# A nanobody against the helical face of uS15

The binder covers a largely helical surface of small ribosomal subunit protein uS15 from Chlamydia abortus, where nonpolar side chains lie among charged and polar ones. All structures and outcomes described here are computational predictions, not measurements.

Target sequence: MSLDKGTKEEITKKFQLHEKDTGSADVQIAILTEHITELKEHLKRSPKDQNSRLALLKLVGQRRKLLEYLNSTDTERYKNLISRLNLRK

Starting nanobody: EVQLVESGGGLVKPGGSLRLSCAASGFAVSKHRMFWFRQAPGKEREFVSAIMTSGITFYADSVKGRFTISRDNAKNSLYLQMNSLRAEDTAVYYCVTLQFEGPGYVYYWGQGTLVTVSS

Structure prediction before any mutation:
């Protein structure tokens, strides 16, 4: 990192959601939920964007897996998260 | 241009408190997910806290009950109130945001502010 002068410099990275980059299933699900919403809104404006449509399907699947994991390991935490995020599942 | 400026780090005794600030420019903090991450010497970066665009907050289990994330939309700033500090909280703390760019996201990181908790 070349920030030796104390000058703030933005470090831009593109990255997929990883277990290393998040603290718990709760926050990962919350991030995915807002990402899914943003992609759905984008697709209303650009319905022919197949790359974004593929990304949406992948994110929905990823969130489903995390929700299933959370429900199987800590059902009360799952119920709380569902309520906080207003999810229908 | 997205920029994030952290401040408020320093040396503090165990049990003490610090308040970190992050001044944002190039975007509105109210419209983006904001995070605090930290990195202790020789360790990987770890999640500390998040505030979603909706205002819903999340905390790593190790800081829950001691740290509070908040934002001030008028000042376009993010905060982390850290109470009951412990030696294991010693780390460089980073302000982070996600920006939607096409089908994916780009993380933007500040330079970080050092917090040292020592007796």
């Amino acid at each position: 990192m070349s920030l030796d002068k104390g000058t703030k410099e933005e470090i831009t990275k593109k990255f997929q959601l990883h277990e290393k980059d998040t603290g718990s299933a709760d926050v990962q699900i919350a991030i995915l939920t807002e990402h899914i919403t943003e992609l759905k809104e984008h697709l209303k404006r650009s319905p022919k964007d197949q790359n974004s449509r593929l990304a949406l399907l992948k994110l929905v699947g990823q969130r489903r897996k995390l929700l299933e994991y959370l429900n199987s390991t800590d059902t009360e935490r799952y119920k709380n998260l569902i309520s906080r995020l207003n999810l229908r599942k | 241009e997205v920029q994030l400026v952290e401040s408020g780090g320093g040396l503090v005794k165990p049990g003490g408190s610090l308040r970190l600030s992050c001044a944002a420019s190039g975007f509105a903090v109210s419209k983006h997910r904001m995070f605090w991450f930290r990195q202790a010497p020789g360790k990987e970066r770890e999640f500390v806290s998040a505030i979603m665009t909706s205002g819903i907050t999340f905390y790593a289990d190790s800081v829950k009950g001691r740290f509070t994330i908040s934002r001030d939309n008028a000042k376009n700033s993010l905060y982390l109130q850290m109470n009951s500090l412990r030696a294991e909280d010693t780390a460089v703390y980073y302000c982070v945001t996600l920006q939607f760019e096409g089908p994916g996201y780009v993380y933007y990181w500040g330079q970080g502010t050092l917090v040292t908790v020592s007796s």

Numbering runs sequentially along each chain and follows no antibody scheme. Replacements always concern the binder, while three-letter names denote target residues unless assigned to the binder. Each variant is built on and compared with the working design, the best so far.

## The three binding loops

The first variant changes arginine 33 to isoleucine in CDR1, phenylalanine 58 to arginine in CDR2 and glycine 102 to threonine in CDR3. The original arginine forms salt bridges with Glu34 and Glu38, the phenylalanine covers Asp26, Val27, Ala30 and Leu81, and the glycine grazes Leu39 and Ser52. Predicted affinity falls sharply, and no reliable pose emerges. Placing a charge on a mostly nonpolar patch is a plausible cause, although the three effects cannot be separated.

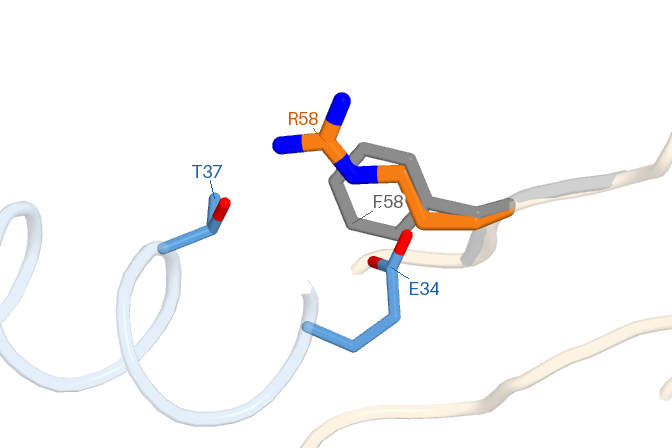
Phenylalanine 58 (gray) to arginine (orange), with the old binder laid onto the new pose and target Glu34 and Thr37 in blue. Here and below, any dashes link polar atoms that lie close in one sampled model; the discussion ignores those that don't recur across predictions.

Valine 106 to isoleucine enlarges a CDR3 residue resting on Thr12. Predicted affinity is essentially unchanged. The pose shifts and isoleucine meets Lys14, apparently trading one contact for a comparable one.

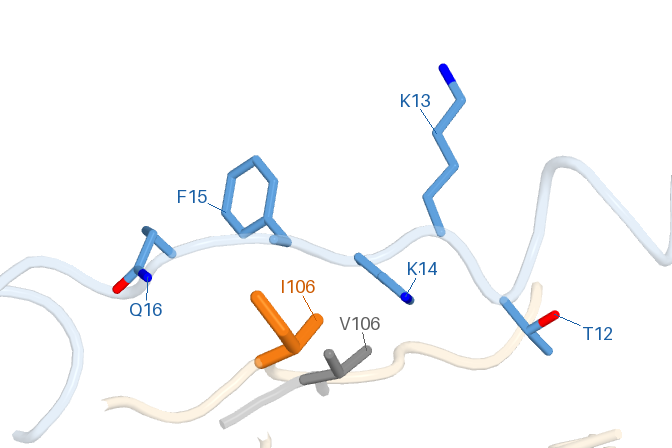
Valine 106 to isoleucine, beside target Thr12 through Gln16.

Arginine 33 to proline, threonine 57 to isoleucine and glycine 104 to arginine come together. Besides its salt bridges, the old arginine hydrogen-bonds to the Ile31 backbone; the threonine backbone bonds to Arg84, and the glycine brushes His35. This variant is predicted to bind better and becomes the working design. Proline only grazes Glu34, the other two positions keep their contacts, and a shifted pose brings binder Leu98 and Tyr105 onto Ile31. The new packing may outweigh the lost salt bridges, but no single replacement can be credited.

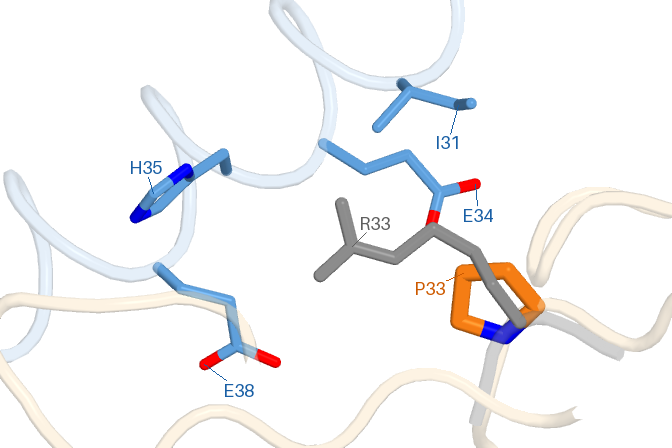
Arginine 33 to proline, with target Ile31, Glu34, His35 and Glu38.

## The CDR2 edge at Arg84

Isoleucine 57 to aspartate alters a residue that holds Arg84 through its backbone. The variant scores level with the working design, so isoleucine stays. Aspartate keeps the bond and adds a salt bridge to Arg84, a gain perhaps offset by CDR3 contacts lost as the pose moves.

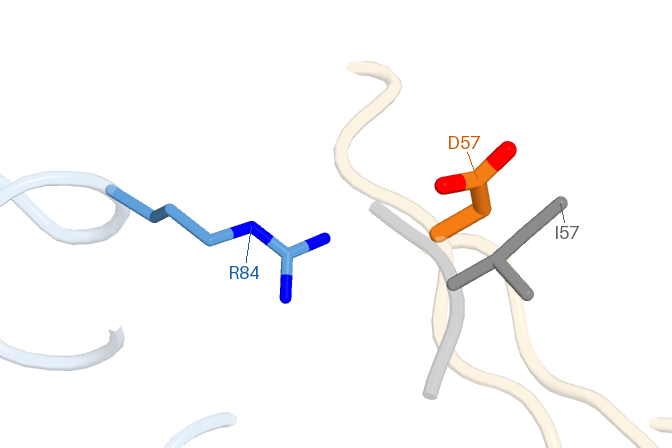
Isoleucine 57 to aspartate, beside target Arg84.

## CDR3 between His35 and Phe15

Tyrosine 105 to arginine replaces a ring lying against Ile31, Glu34, His35 and Glu38. Predicted affinity rises, and the replacement is carried forward. Arginine packs against Ile31 and His35, while the backbones of binder Ser54 and Gly102 gain hydrogen bonds to Glu34 and His35, respectively. The benefit may come from this resettling along the helix.

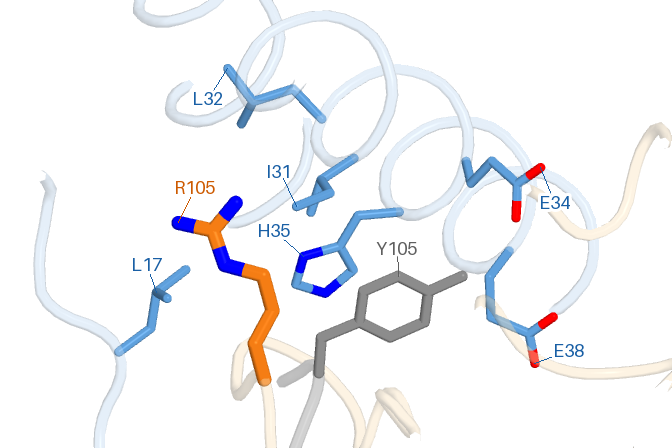
Tyrosine 105 to arginine, with target Ile31, Glu34, His35 and Glu38.

Another variant combines glutamate 101 to arginine, arginine 104 to aspartate and arginine 105 to leucine. The first two original residues lightly touch Lys14 and His35, respectively, and the third lies on Ile31 and His35. Predicted affinity holds steady, and none is adopted. Position 101 has no stable partner, aspartate skims His35, and leucine contacts Phe15 and His35. A positive charge at 105 therefore seems dispensable, at least in this combination.

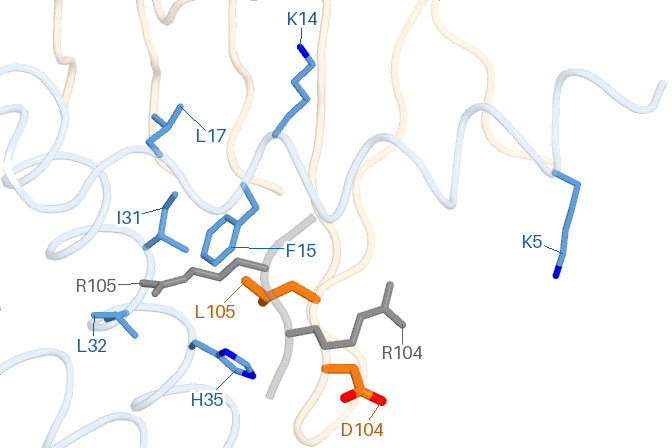
Arginine 105 to leucine and arginine 104 to aspartate, near target Phe15, Ile31 and His35.

Tyrosine 107 to alanine truncates a residue that leans on Leu17 and forms a backbone-to-backbone hydrogen bond with Phe15. The variant is predicted to bind about equally well and is set aside. Alanine merely brushes Thr12 and Phe15, but binder Phe35 reaches Leu17 in the shifted pose, which may compensate.

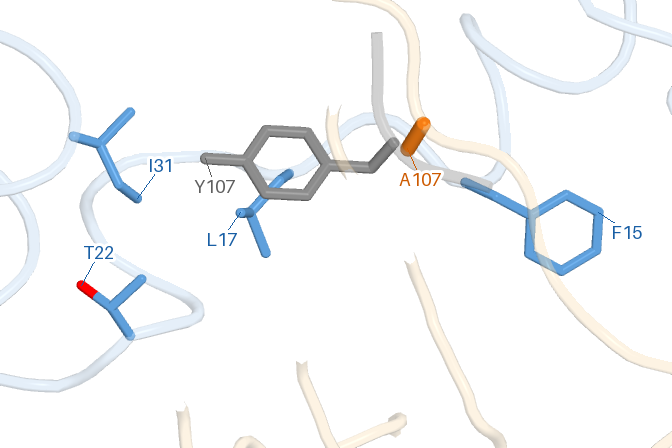
Tyrosine 107 to alanine, with target Phe15, Leu17, Thr22 and Ile31.

## The helix around Glu34 and its flanks

Threonine 53 to asparagine changes a CDR2 residue that packs against Glu34 and hydrogen-bonds to it through both backbone and side chain. Predicted affinity decreases. Only the backbone bond survives, and binder Tyr107 loses Phe15 and Leu17 as the pose shifts. Asparagine probably fits against Glu34 less well than threonine, which branches close to the backbone.

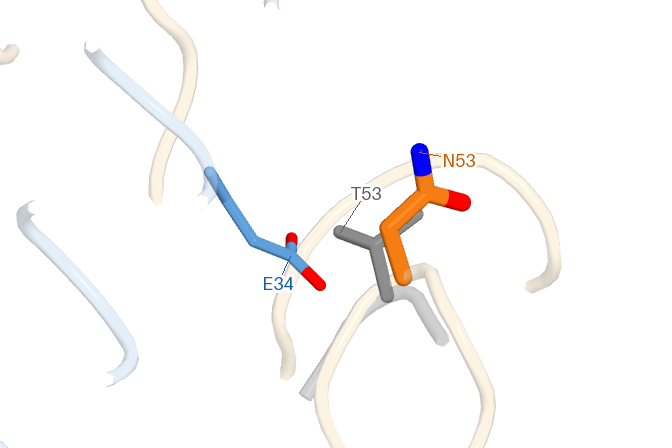
Threonine 53 to asparagine, beside target Glu34.

In CDR3, tyrosine 108 to leucine removes a ring that touches Thr12. There is no appreciable change in predicted affinity, and tyrosine remains. Leucine contacts Lys13 instead, suggesting that this flank does not require an aromatic residue.

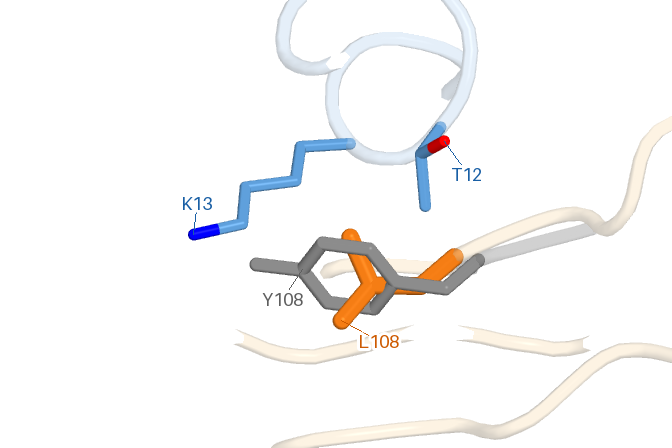
Tyrosine 108 to leucine, with target Thr12 and Lys13.

Methionine 52 to leucine exchanges the CDR2 side chain covering Ala30 and Glu34. It scores on a par with the working design, which keeps methionine. Leucine covers the same pair, so either nonpolar chain appears adequate.

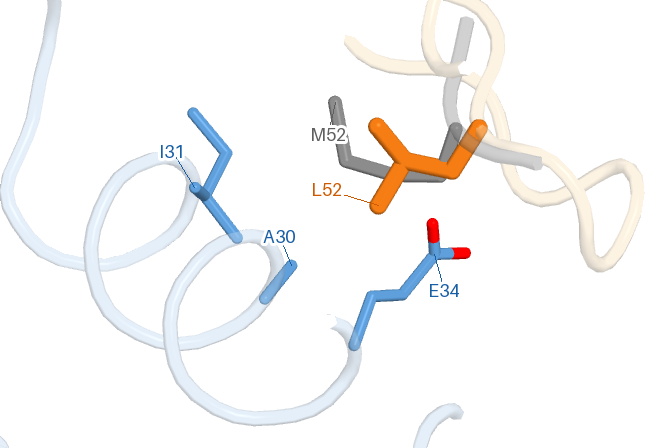
Methionine 52 to leucine, with target Ala30, Ile31 and Glu34.

Phenylalanine 58 to aspartate replaces the ring that now spans Asp26, Val27, Ala30, Leu81 and Arg84. This variant is predicted to bind worse. Aspartate hydrogen-bonds to Ser24 but retains only Val27 from the former patch. A small, charged group probably cannot make up for the nonpolar surface the ring buries.

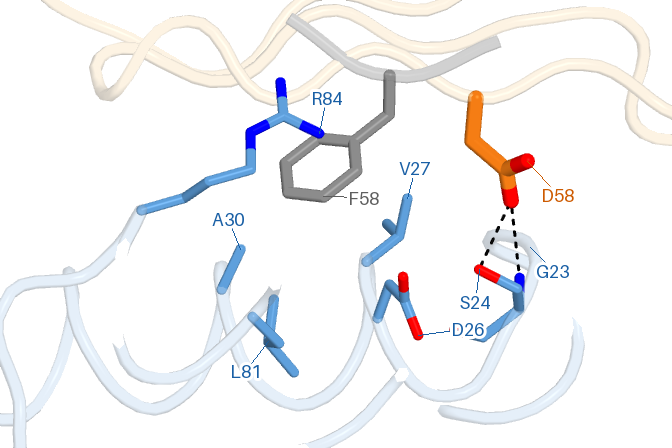
Phenylalanine 58 to aspartate, with target Ser24, Asp26, Val27, Ala30, Leu81 and Arg84.

Methionine 52 to histidine, threonine 53 to asparagine and valine 106 to glutamine are tested jointly. Beforehand, methionine lies on Ala30 and Glu34, threonine holds Glu34, and valine touches Lys14. The variant scores far below the working design. Histidine contacts Ala30 and bonds to its backbone, asparagine hydrogen-bonds to Glu34, and glutamine finds no lasting partner. Lost packing against Glu34 may contribute, though the share of each replacement is unknown.

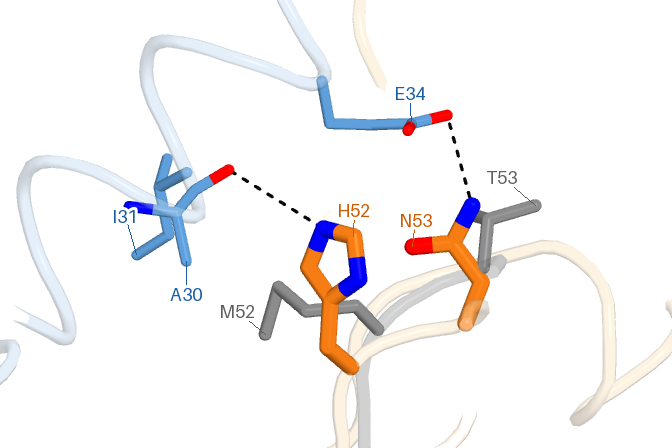
Methionine 52 to histidine and threonine 53 to asparagine, with target Ala30, Ile31 and Glu34.

Phenylalanine 58 to aspartate and valine 106 to glutamine recur alongside leucine 98 to aspartate in CDR3. The original residues contact the Val27 patch, Lys14 and Ile31, respectively. Predicted affinity falls steeply. The binder adopts a different pose, in which its Asp58 pairs with Lys14 and Arg84, its Asp98 pairs with Arg77, and its Gln106 grazes Arg77. Charging two nonpolar contacts at once likely disfavors the original arrangement.

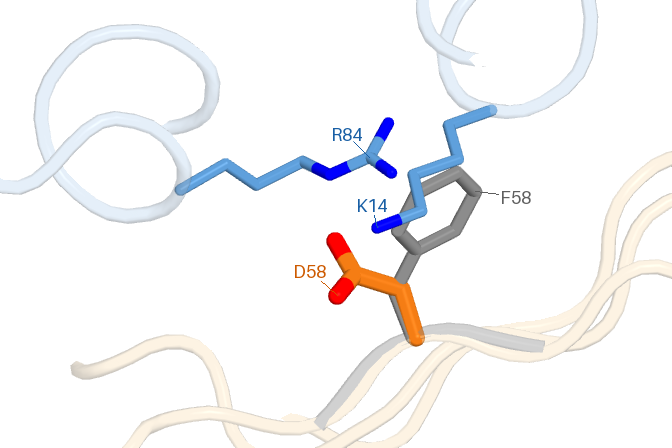
Phenylalanine 58 to aspartate, with the old binder laid onto the new pose, near target Lys14 and Arg84.

Valine 106 to isoleucine is revisited, with the valine now resting on Lys14. Predicted affinity again stays about the same, and valine is retained. Isoleucine keeps that contact, and its extra carbon seems to add little.

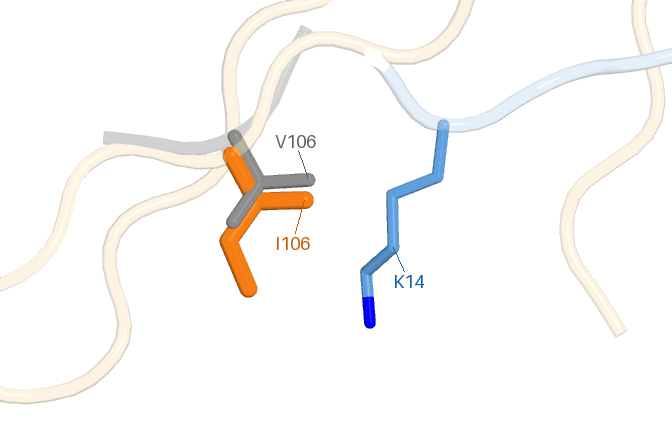
Valine 106 to isoleucine, beside target Lys14.

Proline 103 to tyrosine enlarges a CDR3 residue that only skims His35 and Ala55. The variant is predicted to bind much as before and is not adopted. Tyrosine settles against Ala55, a contact possibly too peripheral to matter.

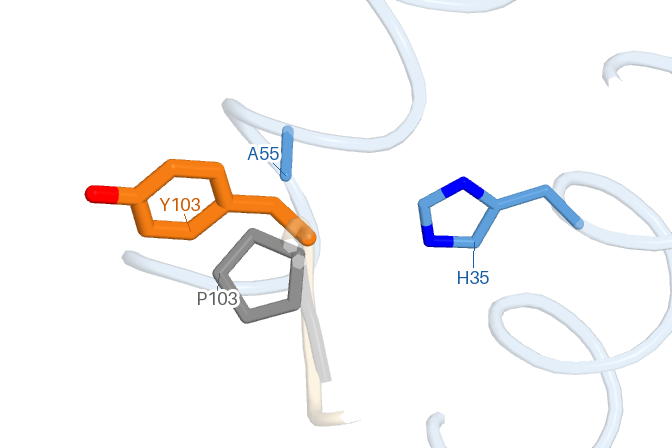
Proline 103 to tyrosine, with target His35 and Ala55.

Threonine 53 to isoleucine returns to the residue that both packs against Glu34 and hydrogen-bonds to it. Predicted affinity increases, making this the working design. Isoleucine preserves the packing and backbone bond, while binder Ser54 and Arg105 gain hydrogen bonds to Glu34 and His35, respectively. Together with the asparagine result, this suggests that a branched shape matters more here than a polar side chain.

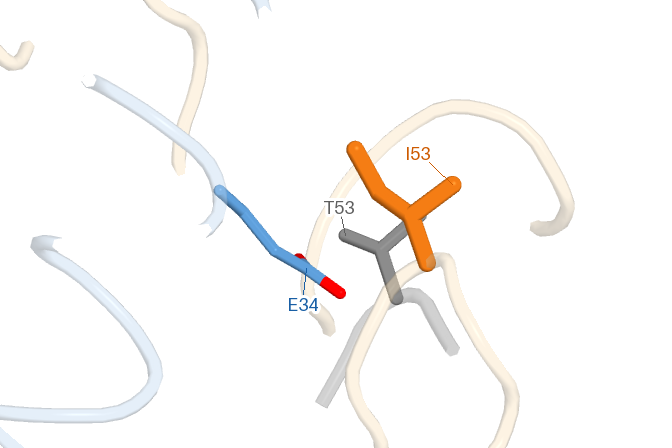
Threonine 53 to isoleucine, beside target Glu34.

## The interface as a whole

The best design carries arginine 33 to proline, threonine 53 to isoleucine, threonine 57 to isoleucine, glycine 104 to arginine and tyrosine 105 to arginine. It is predicted to bind far better than the start, and its interface is modelled with confidence.

Final sequence: EVQLVESGGGLVKPGGSLRLSCAASGFAVSKHPMFWFRQAPGKEREFVSAIMISGIIFYADSVKGRFTISRDNAKNSLYLQMNSLRAEDTAVYYCVTLQFEGPRRVYYWGQGTLVTVSS

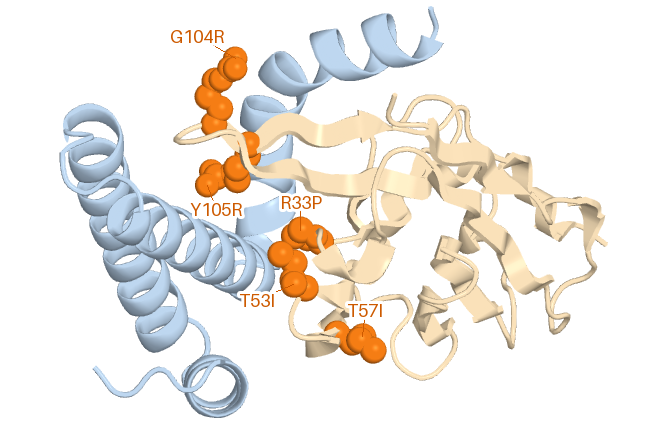
The whole final complex, with the target pale blue, the binder pale orange and side chains that differ from the start as orange spheres.

The predictions favor nonpolar coverage of Val27, Ala30, Ile31 and Leu81. The binder supplies it with an aromatic ring at 58, methionine or leucine at 52 and leucine at 98, supported by its Phe35 and Phe47. At Glu34 and His35, the favored arrangement has a branched, nonpolar residue at binder position 53 and arginine in preference to tyrosine at 105, with packing from binder Phe100 and hydrogen bonds from its Ser54 and Gly102. Binder position 57 holds Arg84 through its backbone and, like 103 and 106 through 108, tolerates the alternatives tried.

The predictions disfavor asparagine at 53, charge at 58, and combinations that turn several packing residues polar. An added salt bridge does not by itself raise predicted affinity, so preserving the packing along the helix takes priority.